# Fitting a helical minibinder to an OmpR/PhoB-type domain

How does a small protein grip a surface that is both greasy and charged? This site, on an OmpR/PhoB-type domain-containing protein from Xanthobacter, mixes nonpolar side chains with lysines, arginines and hydroxyl groups. Covering nonpolar surface is generally favorable, but polar groups that lose their water need new partners.

The target sequence is: MATEVERLREENDLLRLRVEELEGLLLNADLPPSLGLSRTAGRVLSLLLARTIVTKEAVMTALYSIAVEDPPDDKIVAAFIFSLRRKLAPHGVAIHSKVGRGAPGYWITNEDKAKVRALS

The starting minibinder, 94 residues long, is: PSALEAYKLLSKMKILILMMIADLAAQPELNDDMYEVLDDMVDAVEDMMDNGVSDEGKARLSSLADQLGDEFGDQFTDDMADDYARMRSLLAQL

Here is the predicted structure of the unmutated complex.
């Protein structure tokens, strides 16, 4: 408003919000309702489908970055992964976790992502 | 409680239930029936977070919480018993 830079920043912020909204609609619209996922577990699955690898920190940020004063212990991620494994196993979909040296995280193979998307 | 206060109570209850699931998931011999009750409790809490508190929602959550304590309370770790007691206290305020 006072400057061209401020106007462009506001427009950029709005466009980023619109992109995030459209990407969220695409990811959530593709989740099969027959999986019986909680909404929070569904958000974790959407993250796993959208990324090559998802760290514990990325899950906590996605779920609790706006969270109030006392975010939960990050062991809560194990609850979501456990629940997703139980709901996905009947469909032949596995969630892998990194063990040993290297970047820790969770992932679904591209083959298994295709199985999830085919359930829609 | 106000709609905001109820949402905060429900959010805290959901976290406590999920922490119980995390403790259950760490055990080598998992009781599937206990997990299913905890999972149903998450569903009940999330429904009320999305659609508002209702007498039916509170009754459903209270019934699941009673079942959890009555059927599986002797299997709780100390941390699970603590989380359960705190969750029940919040439920009473709902």
């Amino acid at each position: 408003m006072a400057t061209e830079v401020e106007r462009l920043r506001e427009e950029n912020d709005l466009l980023r919000l619109r992109v995030e909204e459209l990407e969220g609609l695409l990811l959530n619209a593709d989740l099969p309702p027959s999986l019986g996922l909680s909404r929070t577990a569904g958000r974790v699955l959407s993250l796993l489908l959208a990324r090559t690898i998802v760290t514990k920190e990325a899950v906590m940020t996605a779920l609790y970055s706006i969270a109030v004063e006392d975010p939960p212990d990050d062991k809560i991620v194990a609850a979501f992964i456990f629940s997703l494994r139980r709901k996905l196993a009947p469909h032949g979909v596995a969630i892998h976790s990194k063990v040993g040296r290297g970047a820790p995280g969770y992932w679904i193979t591209n083959e298994d992502k295709a199985k999830v998307r085919a359930l829609s | 409680p106000s709609a905001l206060e109820a949402y905060k109570l429900l959010s805290k209850m959901k976290i406590l239930i999920l922490m119980m699931i995390a403790d259950l998931a760490a055990q080598p011999e998992l009781n599937d029936d206990m997990y299913e009750v905890l999972d149903d409790m998450v569903d009940a809490v999330e429904d009320m977070m999305d659609n508002g508190v209702s007498d039916e929602g509170k009754a459903r959550l209270s019934s699941l919480a009673d079942q959890l304590g009555d059927e599986f309370g002797d299997q709780f770790t100390d941390d699970m018993a603590d989380d359960y007691a705190r969750m029940r206290s919040l439920l009473a305020q709902l």

None of these binders has been made or assayed; structures and binding effects alike are computed. Each trial makes one mutation in the parent, meaning the best design so far.

## Trial 1: L to F at position 30

Q: Is L to F at position 30 neutral as far as binding goes?

A: No, it is predicted to be detrimental, so the starting design remains the parent. L30, in a binder loop, rests against target F82. Two aromatic rings might seem a natural pair, but the variant has no reliably modelled pose. Poor accommodation of the larger ring is only a guess.

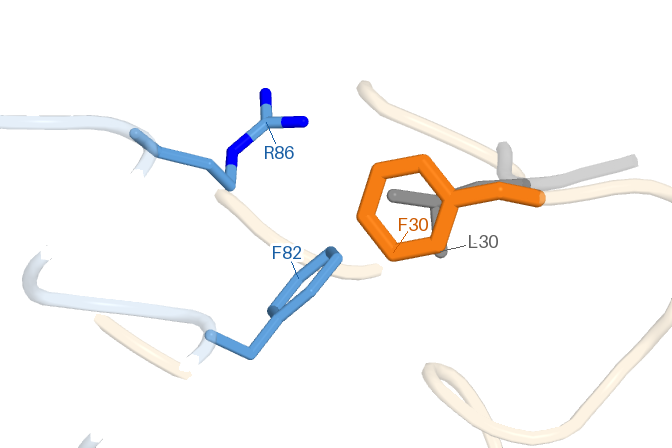
L to F at position 30 near target F82 and R86, overlaid on the parent's pose, with the old side chain gray, the new one orange and target residues blue. Throughout, dashed lines are the polar contacts of just the one model drawn; the discussion ignores those that don't recur across predictions.

## Trial 2: E to S at position 46

Q: Does E to S at position 46 leave binding increased, decreased or unchanged?

A: Sharply decreased, by prediction. On binder helix 2, E46 lies against target S38 and hydrogen-bonds to the backbone of target R39. Serine is uncharged and probably too short to do the same, although the variant's placement is uncertain.

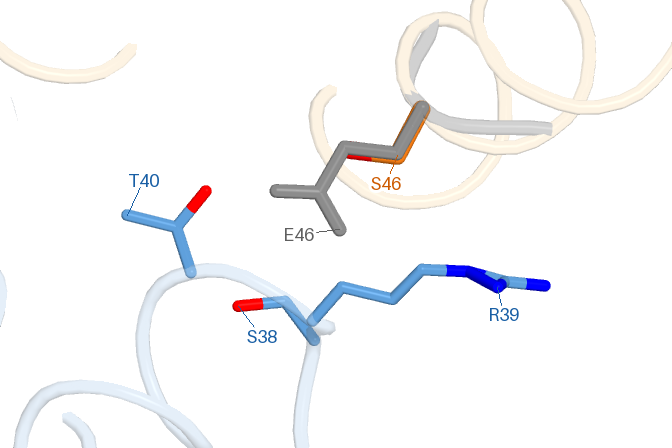
E to S at position 46, overlaid on the parent's pose beside target S38, R39 and T40.

## Trial 3: D to L at position 39

Q: Would swapping the parent for the D to L variant at position 39 improve binding?

A: No, it is a large predicted setback. D39, on binder helix 2, forms a salt bridge with target K87. Leucine cannot pair with a charge, which may explain the loss, but there is no dependable pose to check.

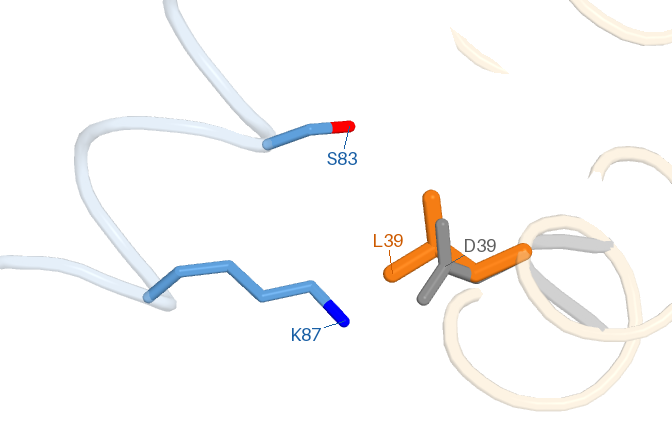
D to L at position 39, overlaid on the parent's pose beside target S83 and K87.

## Trial 4: M to Y at position 19

Q: M to Y at position 19: keep or toss?

A: Keep; predicted binding improves, and this variant becomes the parent. M19, on binder helix 1, touches target K75 and I76. Tyrosine retains both, extends to P72 and D73 in a target loop, and hydrogen-bonds to the D73 backbone. A broad ring tipped with a hydroxyl seems to suit a place where nonpolar surface meets available backbone.

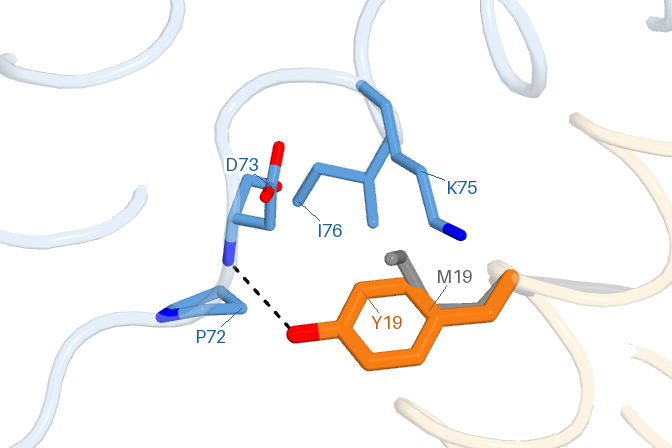
M to Y at position 19 near target P72, D73, K75 and I76, with the old binder overlaid on the new pose.

## Trial 5: K to W at position 8

Q: Would K to W at position 8 be a step backward?

A: No, the prediction is more like standing still, and K8 stays. On binder helix 1, K8 only grazes target D13. Tryptophan settles against target L14, while binder L4 loses contact with target E10. The gain and loss may cancel, or this region may contribute little.

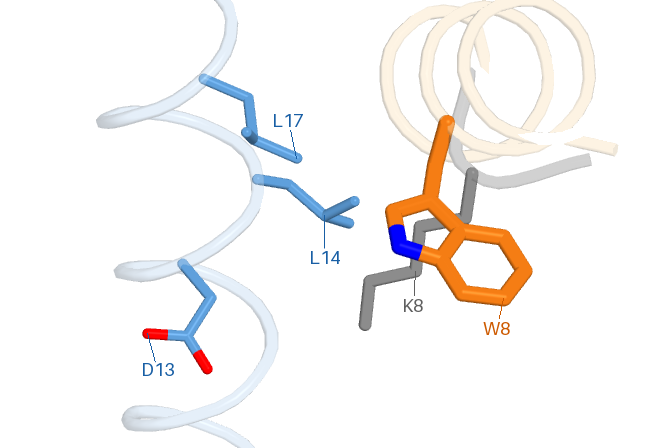
K to W at position 8, with target D13, L14 and L17.

## Trial 6: Y to L at position 19

Q: Is Y to L at position 19 a good or bad idea for binding?

A: A bad idea; computed binding drops steeply. Leucine holds on to target K75 alone, giving up P72, D73, I76 and the backbone hydrogen bond. Being hydrophobic is apparently not enough here.

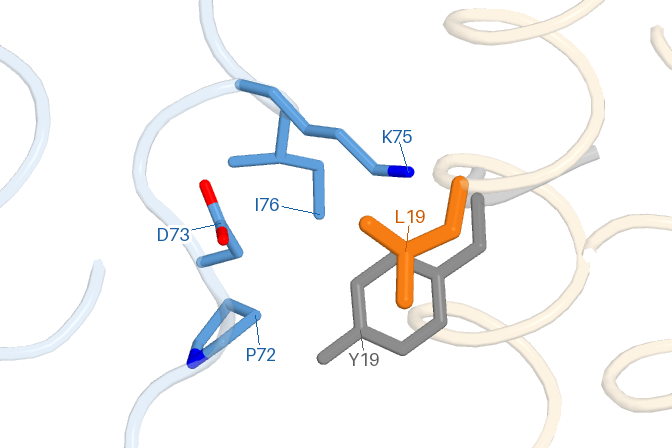
Y to L at position 19, with target P72, D73, K75 and I76.

## Trial 7: Y to H at position 19

Q: Is Y to H at position 19 a neutral change?

A: No, it is predicted to be strongly detrimental, and Y19 stays. Histidine is aromatic and can hydrogen-bond, but it is shorter and more polar. Its pose is unresolved. Taken with methionine and leucine, it suggests that tyrosine's reach to the target D73 backbone matters along with its ring.

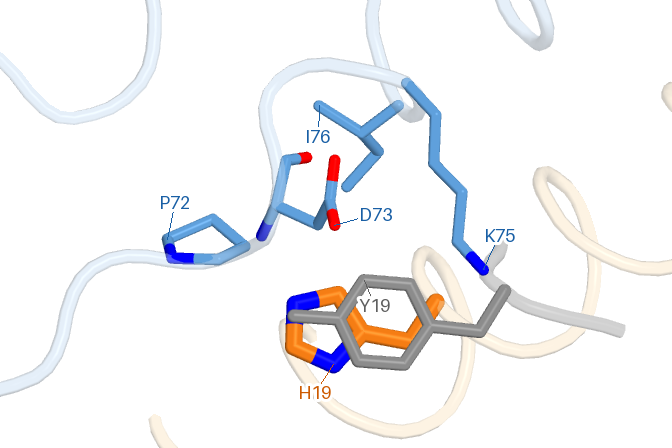
Y to H at position 19, with target P72, D73, K75 and I76.

## Trial 8: Y to R at position 7

Q: Does Y to R at position 7 raise binding, lower it or leave it unchanged?

A: Predicted binding is about unchanged, so Y7 stays. From binder helix 1, either side chain leans on target L17. The hydrocarbon stem of arginine plausibly stands in for the ring.

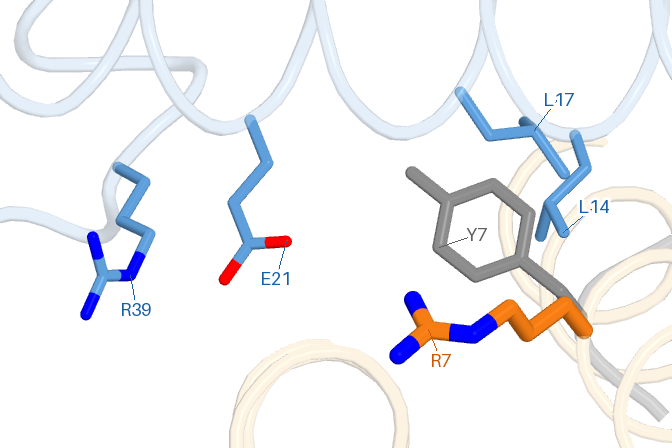
Y to R at position 7, with target L14, L17, E21 and R39.

## Trial 9: I to V at position 21

Q: Would I to V at position 21 improve on the parent?

A: No, it is a lateral move in predicted binding, and I21 stays. Valine, one carbon smaller, preserves the contact between binder helix 1 and target A79. Binder Y19 loses touch with target I76 at no evident cost.

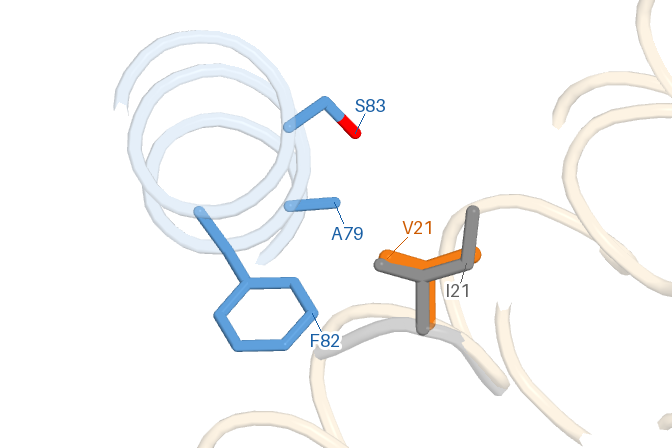
I to V at position 21, with target A79, F82 and S83.

## Trial 10: Y to G at position 35

Q: Y to G at position 35: keep or toss?

A: Keep; modelled binding improves, and G35 joins Y19 in the parent. On binder helix 2, Y35 lies across target F82, S83 and R86 and hydrogen-bonds to S83. Glycine, lacking a side chain, instead hydrogen-bonds to R86 through its backbone.

The surroundings rearrange. Binder L24 meets target F82, and binder D39 gains a hydrogen bond to target S83 and a salt bridge to R86. Meanwhile, binder L30 leaves F82, and binder D32 and E36 lose their salt bridges to R86. Glycine usually destabilizes helices, so the likely benefit is that removing the ring lets its neighbors fit better.

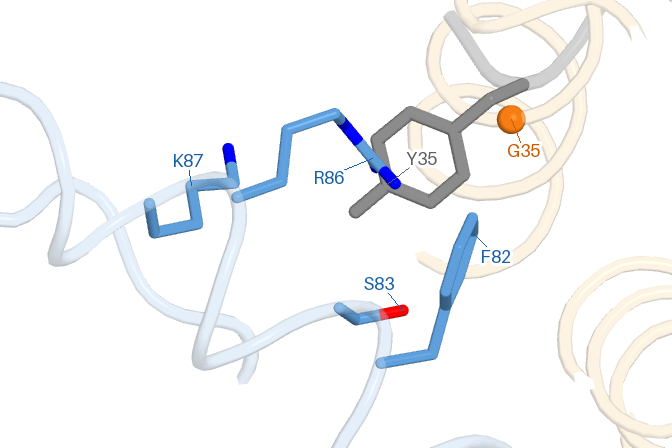
Y to G at position 35, with target F82, S83, R86 and K87.

## Trial 11: L to P at position 24

Q: Would L to P at position 24 set this binder back?

A: Yes, predicted binding worsens greatly. Binder L24 rests on target F82, whereas proline makes no lasting target contact. The salt bridge from binder D23 to target K75 also goes, as does the hydrogen bond from binder G35 to target R86. Proline lacks the backbone NH a helix needs, so it probably distorts helix 1.

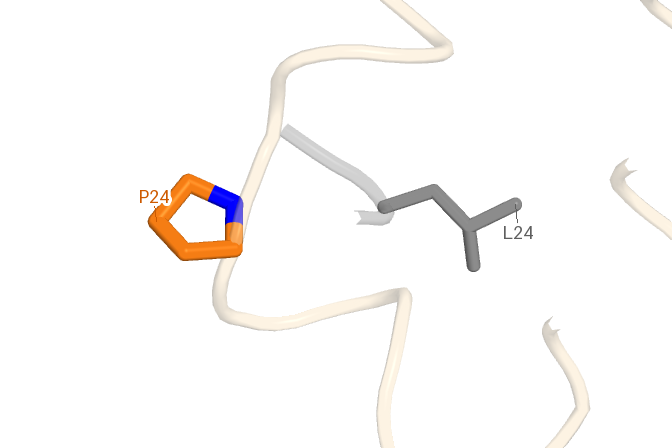
L to P at position 24, with the old binder overlaid on the new pose and no target residue near enough to draw.

## Trial 12: D to I at position 43

Q: D to I at position 43: good idea or bad?

A: A good idea; expected affinity rises, and I43 enters the parent. On binder helix 2, D43 merely brushes target S38. Isoleucine nestles against L37 and S38 in that target loop, and binder E46 picks up contact with S38. The gain plausibly comes from replacing a poorly partnered charge with a side chain that covers nonpolar surface.

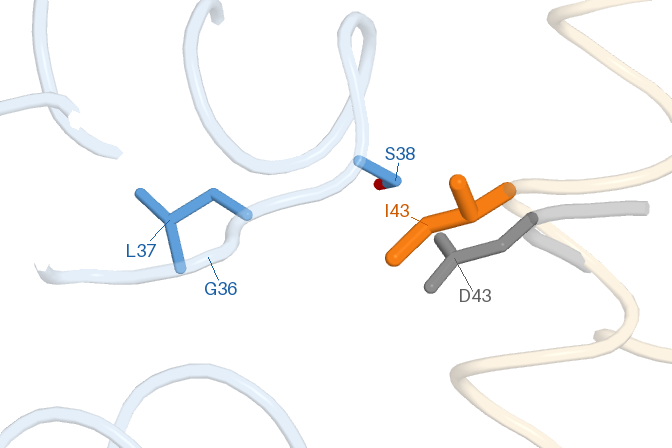
D to I at position 43, with target G36, L37 and S38.

## Trial 13: A to K at position 22

Q: Is A to K at position 22 neutral for binding?

A: No, it is highly detrimental in the prediction. Either residue on binder helix 1 contacts target K75, and the variant even brings binder I21 and L30 against target F82. The contacts alone do not explain the loss; crowding or repulsion between the lysines might.

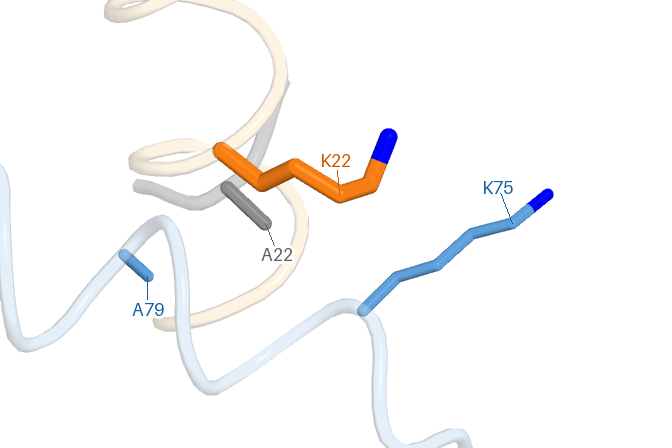
A to K at position 22, with target K75 and A79.

## Trial 14: A to G at position 22

Q: With A to G at position 22, is binding increased, decreased or unchanged?

A: Decreased, as computed, so A22 stays. Glycine gives up target K75 and only skims target A79. Alanine seems to strike a balance, supplying contact and helix stability without lysine's bulk or charge.

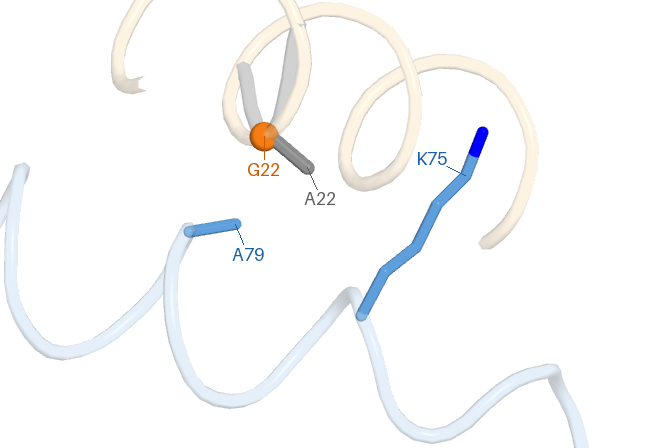
A to G at position 22, with target K75 and A79.

## Trial 15: A to F at position 25

Q: Would trading the parent for the A to F variant at position 25 help?

A: No, it is a predicted setback. A25, on binder helix 1, sits against target F82. Phenylalanine keeps that contact and adds target A78, so touching more of the target is no guarantee of improvement. The ring may be too bulky here.

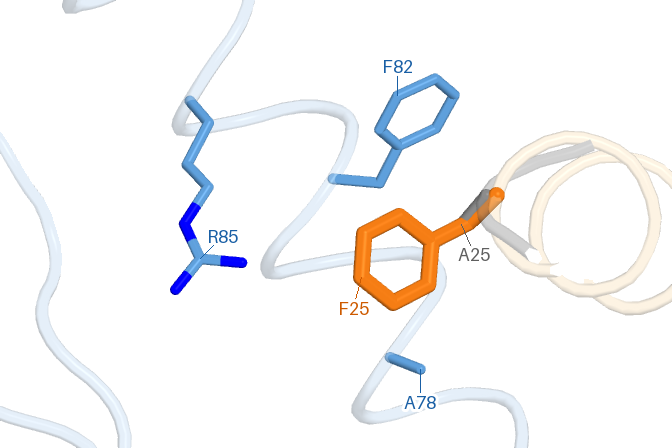
A to F at position 25, with target A78, F82 and R85.

## Trial 16: A to V at position 25

Q: A to V at position 25: keep or toss?

A: Toss; modelled binding worsens. Valine still meets target F82, but binder I21 and L30 now touch that ring in place of L24. Binder E36 comes against target R86, while binder G35 loses its hydrogen bond there. Both larger residues fare worse than alanine, suggesting limited room.

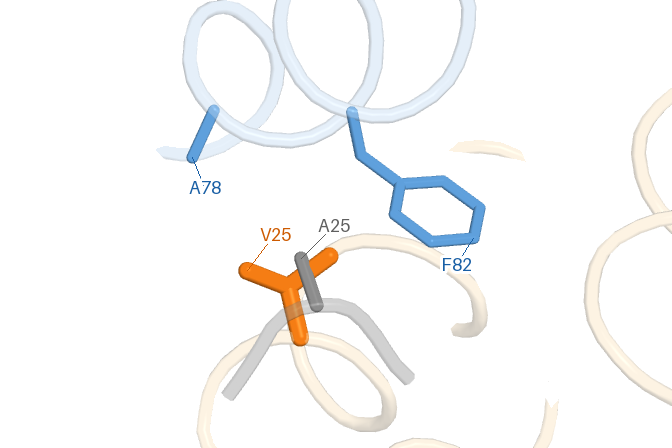
A to V at position 25, with target A78 and F82.

## Trial 17: Y to Q at position 7

Q: Would Y to Q at position 7 be a step backward?

A: No, predicted binding holds roughly steady, and the parent is retained. Binder Y7 is now only lightly in touch with target L17, and glutamine makes fuller contact. Since arginine is also tolerated, this position probably matters little.

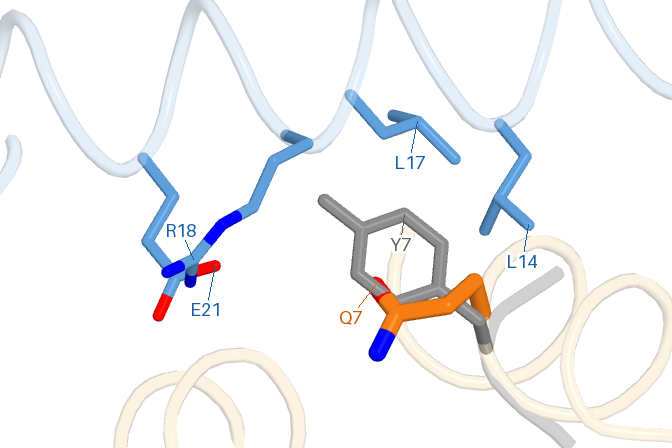
Y to Q at position 7, with target L14, L17, R18 and E21.

## What this target wants

The best design carries M to Y at position 19, Y to G at position 35 and D to I at position 43. Its predicted binding is far better than the starting design's, and its interface is modelled with confidence.

Its sequence is: PSALEAYKLLSKMKILILYMIADLAAQPELNDDMGEVLDDMVIAVEDMMDNGVSDEGKARLSSLADQLGDEFGDQFTDDMADDYARMRSLLAQL

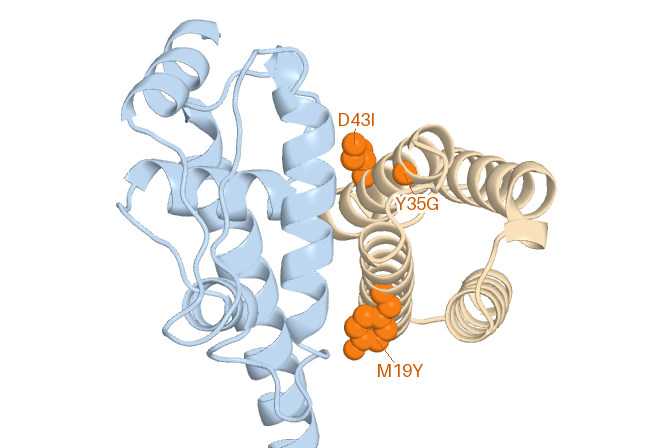
The whole final complex, with the target pale blue, the binder pale orange and side chains that differ from the start as orange spheres.

On binder helix 1, the predictions favor tyrosine at position 19, spanning target P72, K75 and I76 while hydrogen-bonding to the D73 backbone. They favor alanine at positions 22 and 25, against target K75 and F82. Nonpolar binder residues I15, L18, I21 and L24 cover the target patch of P72, I76, A79, F80 and F82, while binder D23 pairs with target K75.

On helix 2, they favor glycine over tyrosine at position 35, and a nonpolar isoleucine at 43 beside target L37. Acidic side chains supply most of the polar contacts: binder D32 and D39 pair with target R86, binder E46 hydrogen-bonds to target R39 and T40, and binder D50 pairs with R39.

Binder positions 7, 8 and 21 tolerate the mutations tried. The predictions argue against removing the acids at 39 and 46, shortening Y19, putting proline at 24 or phenylalanine at 30, enlarging A25, and replacing A22 with lysine or glycine.